Student: The target is a polyketide cyclase from Intrasporangiaceae, or possibly one domain of it: MPRLWRFAHDWLVPASVEDVYAVCAAVDAYPTWWREIRSIERVDAESGWAEVRSVLPYTLRMLITREVEDEATGRLRVRLEGDLTGWAEFRVSPSAKEGANSVAAVAFRQEVEVTAPLLGRVAPALAPALRANHAWMMRSCRDGMLRALG

The starting minibinder is: QENVTKEDIEAAIKKLEEKAKPFLEANPELKEAIEKVKKLINKPKYLGIANFFLQTLINLGEGHKEDPSDPEEDEELFLIVVTSFIKFLKSLE

The two are predicted to dock like this:
């Protein structure tokens, strides 16, 4: 059984680093543009409960806690606890311009264990489905981000 | 805690044939997998996992209908799940 799952995704957004970072940092608003983030219920200034459902018939529930919020370096990192345990991070940096238009590079990184009791016990056997589930929601993230900033 | 029944599997297969028809036509191995699932109905401890795969494929089919903007990626993700499903079913033989 794999102990840690690692994910990496990268895409370009035709918007300024500042505008893209602001979208990433507004975690409360994720359900309005990132379809698989079904709800965010704020607990306090630094944390909230997230419910996530992609294509698998299972809703993941996690406490997310802000761990890094550093606009100068373009980083937003959260700690995850619950059905997944670990961290997720957006890094937003300048990219090549297209004429006079800003382009930002978005790097998403995540490292988690599957800690939901029953799902964790079968996760290695279901690895390709879990990776497809993640890929689906990250494409949705990219497309949703482009719409929110377009 | 939720027990998947024979009737649940039969309903899931029907829904899959409706919601993912183009992918079923493109993937004859999935038709074989569906027939194997029908033979599993008498082994209730595996119906939960079978239903997990069926519901995932249904949701991919529904997602494709709602947003067909990248049909090649949709087909690729569908095939990944189908392959995993077939591998699971073979492990029961």
């Amino acid at each position: 059984m794999p102990r840690l799952w690692r994910f990496a995704h990268d895409w370009l957004v035709p918007a300024s680093v500042e505008d893209v970072y602001a979208v990433c940092a507004a975690v409360d608003a994720y359900p309005t543009w990132w379809r698989e983030i079904r709800s965010i219920e704020r607990v306090d200034a630094e944390s909230g409960w997230a419910e996530v459902r992609s294509v698998l018939p299972y809703t993941l529930r996690m406490l997310i806690t802000r761990e890094v919020e550093d606009e100068a370096t373009g980083r937003l990192r959260v700690r995850l606890e619950g059905d997944l345990t670990g961290w997720a991070e957006f890094r937003v940096s300048p990219s090549a311009k297209e004429g006079a238009n800003s382009v930002a590079a978005v790097a998403f990184r995540q490292e988690v264990e599957v800690t939901a009791p029953l799902l964790g016990r079968v996760a290695p056997a279901l690895a390709p489905a879990l990776r497809a589930n993640h890929a689906w929601m990250m494409r949705s993230c990219r497309d949703g981000m482009l719409r929110a900033l377009g | 805690q939720e027990n998947v029944t024979k009737e649940d599997i039969e309903a899931a297969i029907k829904k899959l044939e409706e919601k993912a028809k183009p992918f079923l036509e493109a993937n004859p191995e999935l038709k074989e997998a569906i027939e194997k699932v029908k033979k599993l109905i008498n082994k209730p401890k595996y119906l939960g996992i079978a239903n997990f795969f069926l519901q995932t494929l249904i949701n991919l089919g529904e997602g494709h209908k709602e947003d067909p903007s990248d049909p090649e990626e949709d087909e690729e993700l569908f095939l990944i799940v189908v392959t995993s499903f077939i591998k699971f079913l073979k492990s029961l033989e």

Tutor: Every structure and binding outcome here comes from prediction, not measurement.

Student: What does Ile80→Met do, in the binder's fourth helix?

Tutor: Predicted affinity is higher. Isoleucine rests against the target's Pro128, while methionine also reaches its Arg131 and Ala132. Binder Phe52 picks up target Leu119 as well. A longer, unbranched side chain may suit this helical site, though the added contacts need not be the cause. Met80 joins the parent sequence.

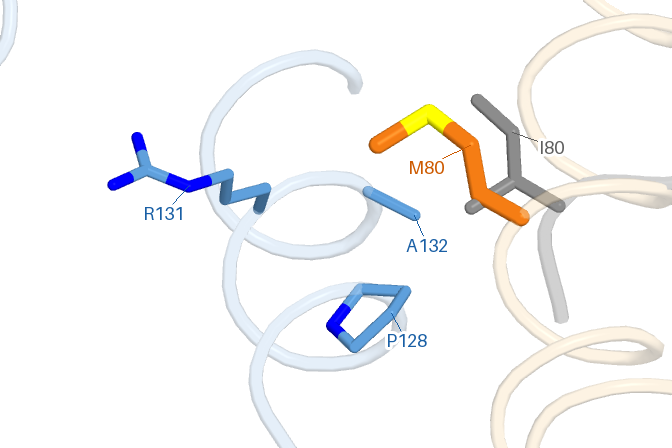
Ile80→Met beside target Pro128, Arg131 and Ala132, with the old side chain gray, the new one orange and target residues blue. The close-ups each come from a single predicted structure, whose polar contacts are dashed; the text follows the consensus of the predictions, so the two can differ.

Student: And Leu60→Gln, in the third helix?

Tutor: This mutant has much lower predicted affinity, and no reliable binding position emerges. Leucine lies against the target's Val55 and Trp136. A polar amide is probably a poor partner for those hydrophobic side chains, so Leu60 stays.

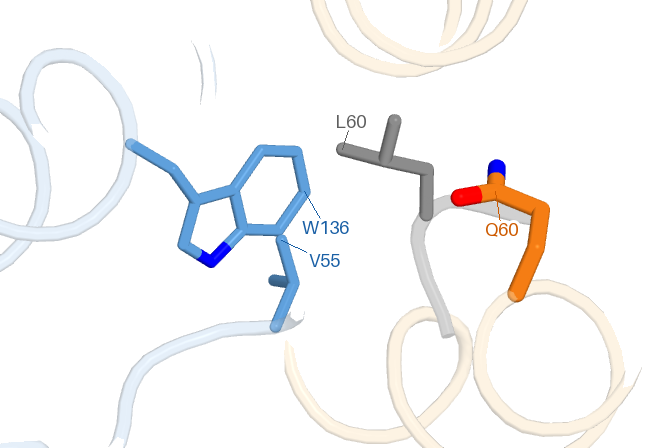
Leu60→Gln with target Val55 and Trp136.

Student: What about Asn59→Ser/Leu60→Ala, in the same helix?

Tutor: Predicted affinity falls sharply, and the binder's placement is again uncertain. In the parent sequence, Asn59 hydrogen-bonds to the backbone of target Val55, beside the packing from Leu60. Shortening both side chains could sacrifice the bond and the packing, but this mutant cannot separate their effects.

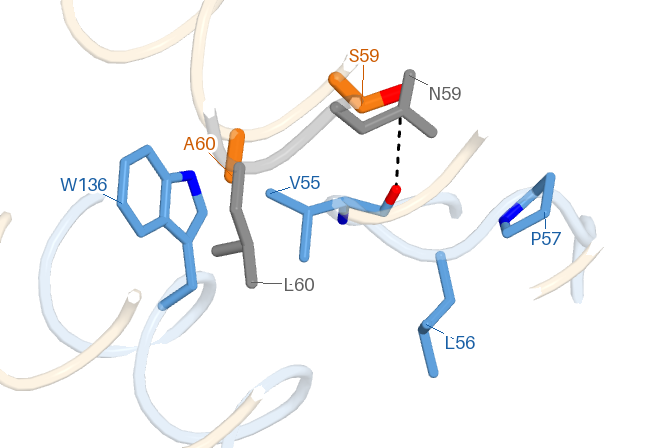
Asn59→Ser/Leu60→Ala with target Val55, Leu56, Pro57 and Trp136.

Student: How does Ser69→Ala fare, in the loop before the fourth helix?

Tutor: It is lower in predicted affinity. Serine only grazes target Asp143, and alanine grazes that and Arg139. The larger change is around this arginine: binder Asp70 loses its backbone hydrogen bond and packing there, and binder Glu73 loses its salt bridge. Binder Asp67 engages it instead, apparently without compensating. Serine may help shape the loop, and it is kept.

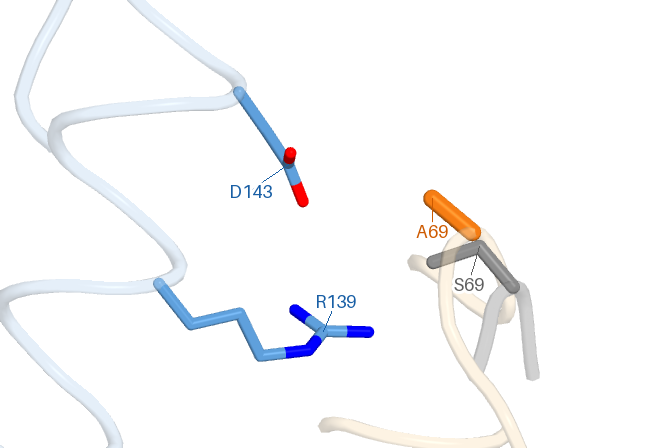
Ser69→Ala near target Arg139 and Asp143.

Student: What happens with Asp74→Tyr, in the fourth helix?

Tutor: Predicted affinity is far lower. Aspartate forms a salt bridge with target Arg139, whereas tyrosine lies against target Trp136 without that bridge. Binder Phe52 also loses touch with target Leu119. The bulky ring may shift how the binder sits, so the lost charge is only one possible explanation.

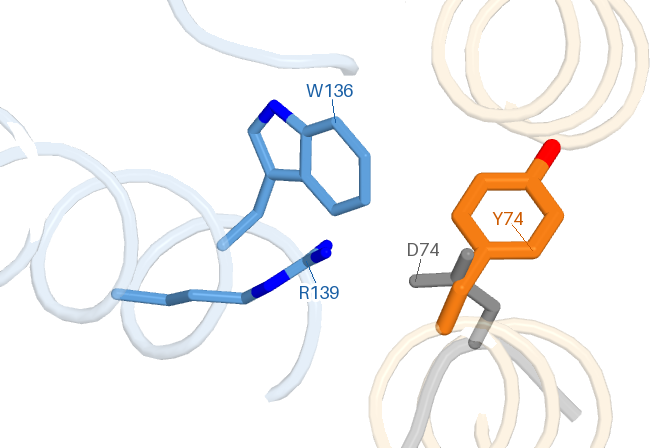
Asp74→Tyr with target Trp136 and Arg139.

Student: And Phe53→Asp, back in the third helix?

Tutor: There is a large drop in predicted affinity, with no dependable model of the complex. Phenylalanine leans on the target's Leu126. A carboxylate placed against that leucine would have to shed water with little in return, which may explain the result.

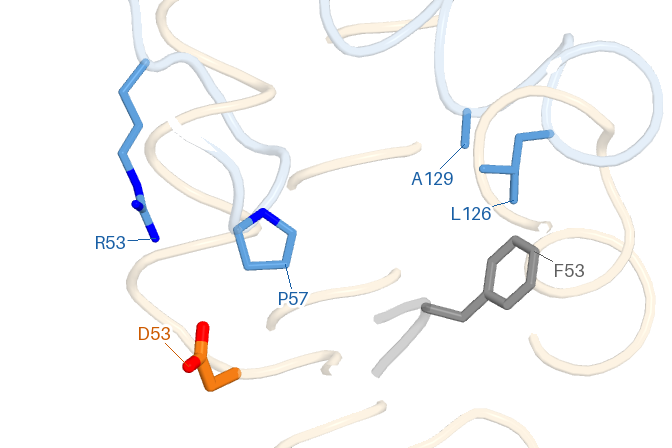
Phe53→Asp overlaid on the parent's pose, with the target's Arg53, Pro57, Leu126 and Ala129.

Student: What if the substitutions are Phe53→Ser/Glu73→Ile?

Tutor: Predicted affinity is much lower, and the binder finds no convincing position. Small, polar serine replaces the ring against target Leu126. In the fourth helix, isoleucine cannot make the salt bridge that Glu73 forms with target Arg139. Either loss could matter, and the parent sequence keeps both original residues.

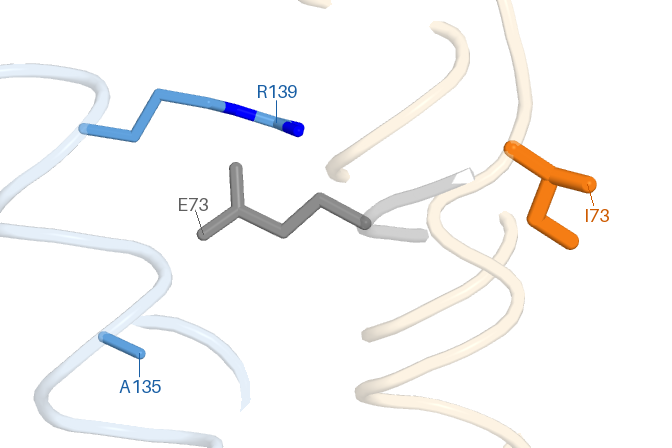
The Glu73→Ile substitution overlaid on the parent's pose, with target Ala135 and Arg139.

Student: How about Asp74→Glu?

Tutor: That mutant is far lower in predicted affinity. Glutamate keeps the salt bridge to target Arg139 and packs against both it and Trp136. However, binder Asp70 loses its contacts with the arginine, and binder Glu73 loses its salt bridge. The extra methylene seems to upset the neighbors. Together with the tyrosine result, this suggests that size matters here even when charge is preserved.

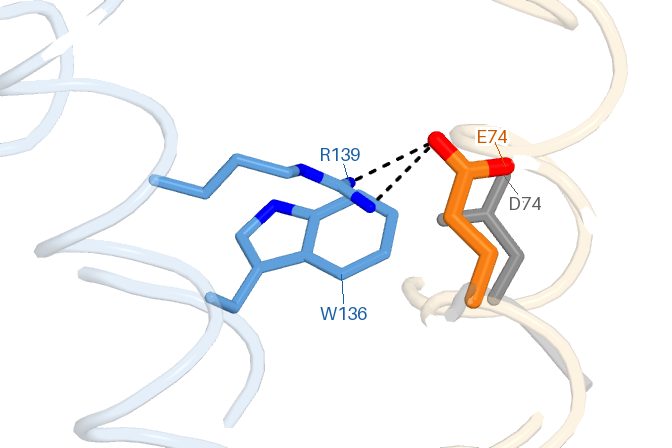
Asp74→Glu with target Trp136 and Arg139.

Student: What comes of Leu60→Met/Asp74→Asn?

Tutor: Predicted affinity is higher. Methionine preserves leucine's hydrophobic contacts with target Val55 and Trp136. Asparagine, about the size of aspartate, sits against Trp136 and replaces the salt bridge to target Arg139 with a hydrogen bond.

The nearby charges rearrange. Binder Asp70 gives up its backbone hydrogen bond to Arg139, and binder Glu73 its salt bridge. Asp70 now pairs with target Arg142, although it nears the like-charged target Asp143, and binder Asp67 pairs with target Arg147. Neither substitution can be credited alone, and both enter the parent sequence.

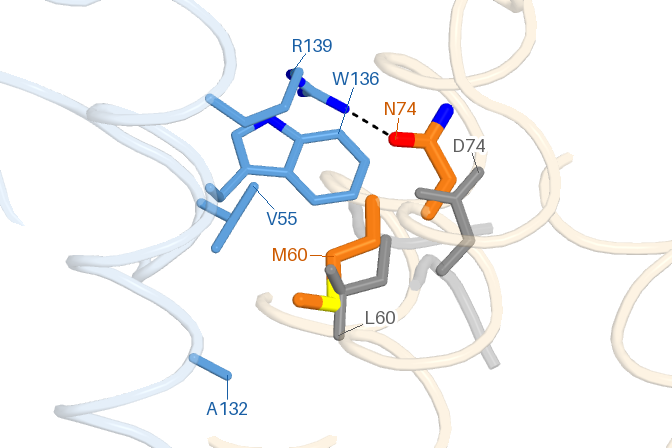
Leu60→Met/Asp74→Asn with target Val55, Ala132, Trp136 and Arg139.

Student: What does Gln1→Tyr do at the binder's N-terminus?

Tutor: Predicted affinity is about the same. Glutamine touches target Leu118, while tyrosine makes no lasting contact. Chain ends are often mobile, so that contact probably contributes little. Gln1 remains.

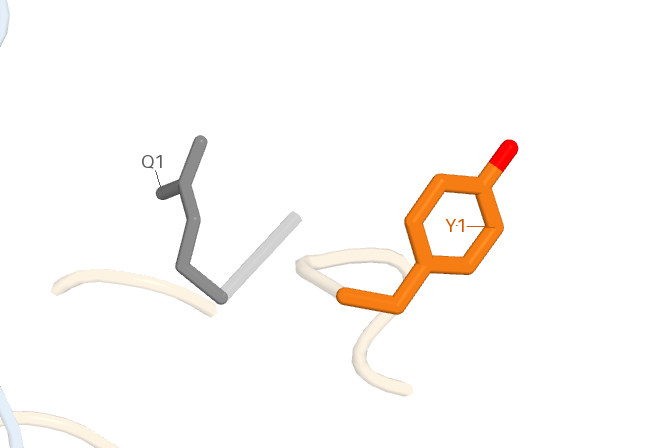
Gln1→Tyr, with the old binder overlaid on the new pose and no target residue near enough to draw.

Student: And Asn74→Val?

Tutor: It leaves predicted affinity essentially unchanged. Valine still lies against target Trp136 but cannot hydrogen-bond to target Arg139. Binder Asp70 loses its contacts with target Arg139 and Arg142, while binder Ser84 gains one with target Ala129, and binder Asp67 moves away from the like charge of target Asp143. These changes may offset each other. Compactness appears to matter more than polarity at this position, and Asn74 is retained.

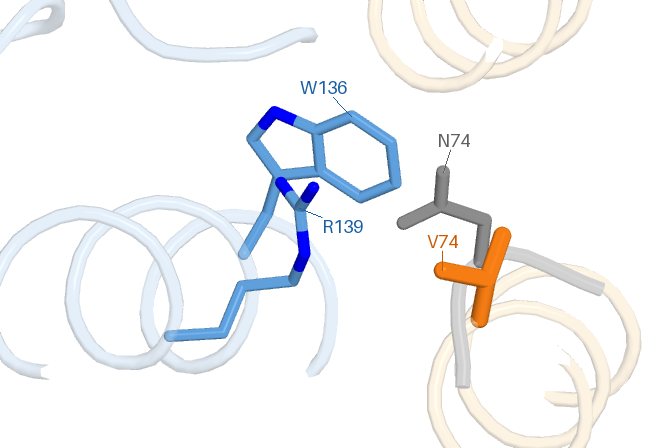
Asn74→Val with target Trp136 and Arg139.

Student: What about Leu24→Lys, in the second helix?

Tutor: The mutant has higher predicted affinity. Neither residue makes a persistent contact with the target, so the contacts do not explain it. Lysine might suit a water-exposed spot on the binder better, but that is conjecture. Lys24 is carried forward.

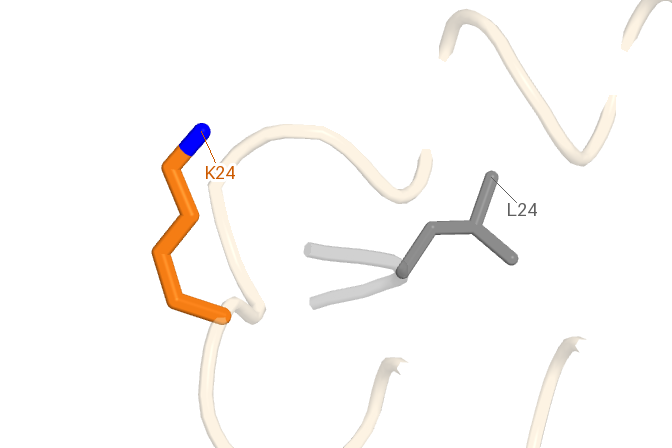
Leu24→Lys, with the old binder overlaid on the new pose and no target residue within drawing range.

Student: How does Met80→Arg compare with that parent sequence?

Tutor: Predicted affinity barely moves. Methionine lies against target Pro128 and Ala132, whereas arginine has no stable partner, so this packing looks dispensable. Both are unbranched near the backbone and suit a helix better than isoleucine, which could account for all three results. Met80 stays.

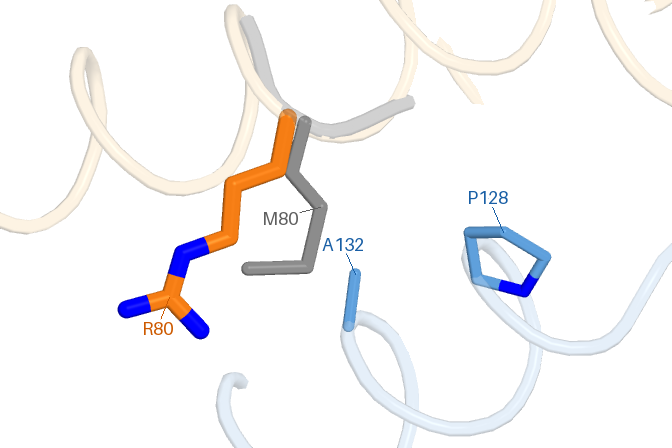
Met80→Arg near target Pro128 and Ala132.

Student: And Gln55→Val, in the binder's third helix?

Tutor: The two are comparable in predicted affinity. Each side chain rests against Pro57 in a target loop, suggesting that this contact does not need glutamine's amide. With nothing gained, the binder keeps Gln55.

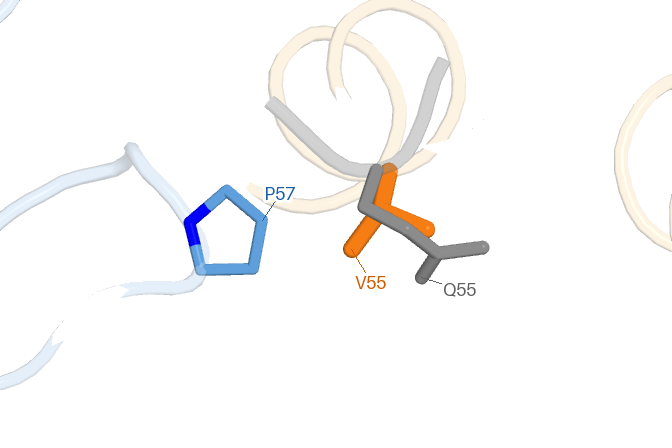
Gln55→Val beside target Pro57.

Student: What does Asn59→Val do?

Tutor: Predicted affinity is far lower. Valine still touches target Val55 but loses the hydrogen bond to its backbone. Binder Glu73 also loses a salt bridge, which in this parent sequence is with target Arg142. Asparagine's amide probably helps position the binder against the target loop, a reading consistent with the earlier mutant containing Ser59.

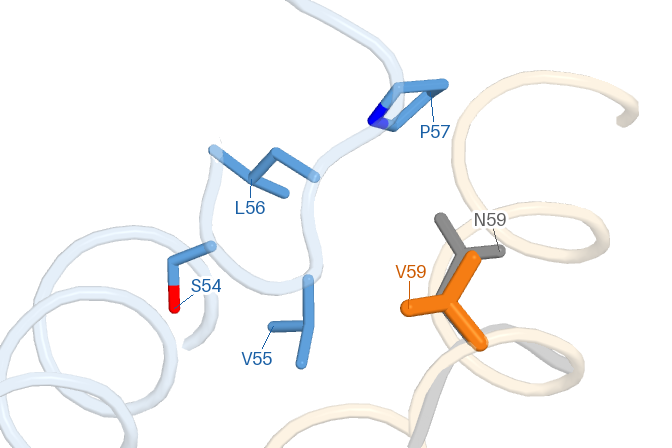
Asn59→Val with target Ser54, Val55, Leu56 and Pro57.

Student: And Phe53→Leu?

Tutor: Predicted affinity holds about level. Leucine only brushes target Leu126, where phenylalanine packs against it. Given the aspartate and serine mutants, the position seems to need hydrophobic character more than an aromatic ring. Phe53 is kept.

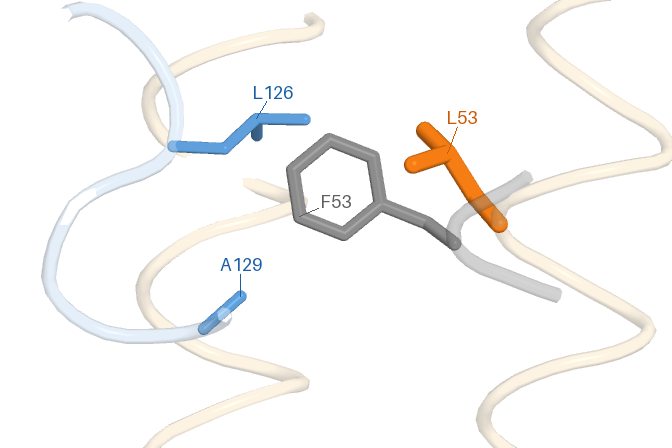
Phe53→Leu with target Leu126 and Ala129.

Student: Which design comes out best overall?

Tutor: The one carrying Leu24→Lys/Leu60→Met/Asp74→Asn/Ile80→Met. Its predicted affinity is far higher than that of the starting design, and its interface is modelled with confidence.

Its sequence is: QENVTKEDIEAAIKKLEEKAKPFKEANPELKEAIEKVKKLINKPKYLGIANFFLQTLINMGEGHKEDPSDPEENEELFLMVVTSFIKFLKSLE

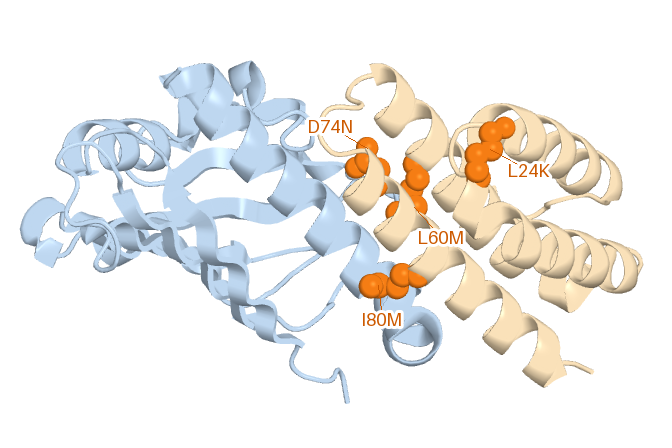
The final complex, with the target pale blue, the binder pale orange and side chains that differ from the start as orange spheres.

Student: So what does this target want from a binder?

Tutor: The predictions favor hydrophobic packing from two helices, guided by a backbone hydrogen bond. On the binder's third helix, they favor asparagine at 59 for the backbone of target Val55, leucine or methionine at 60 against target Val55 and Trp136, and phenylalanine or leucine at 53 near target Leu126. Binder Phe52 and Thr56 also cover the target's Val55–Pro57 loop, and binder Leu77 lies against target Ala132, Ala135 and Trp136, though none of these three is varied.

On the fourth helix, they favor a compact residue such as asparagine or valine at 74, and methionine or arginine at 80. The binder's acidic Asp67, Asp70 and Glu73 face the target's Arg139, Arg142 and Arg147, and keeping Ser69 seems to support that region. Away from the interface, lysine is preferred to leucine at binder position 24, while positions 1 and 55 tolerate the substitutions tried.

The predictions argue against polar or very small side chains at binder positions 53 and 60, losing the amide at 59, and long or bulky residues at 74, even one that keeps the salt bridge.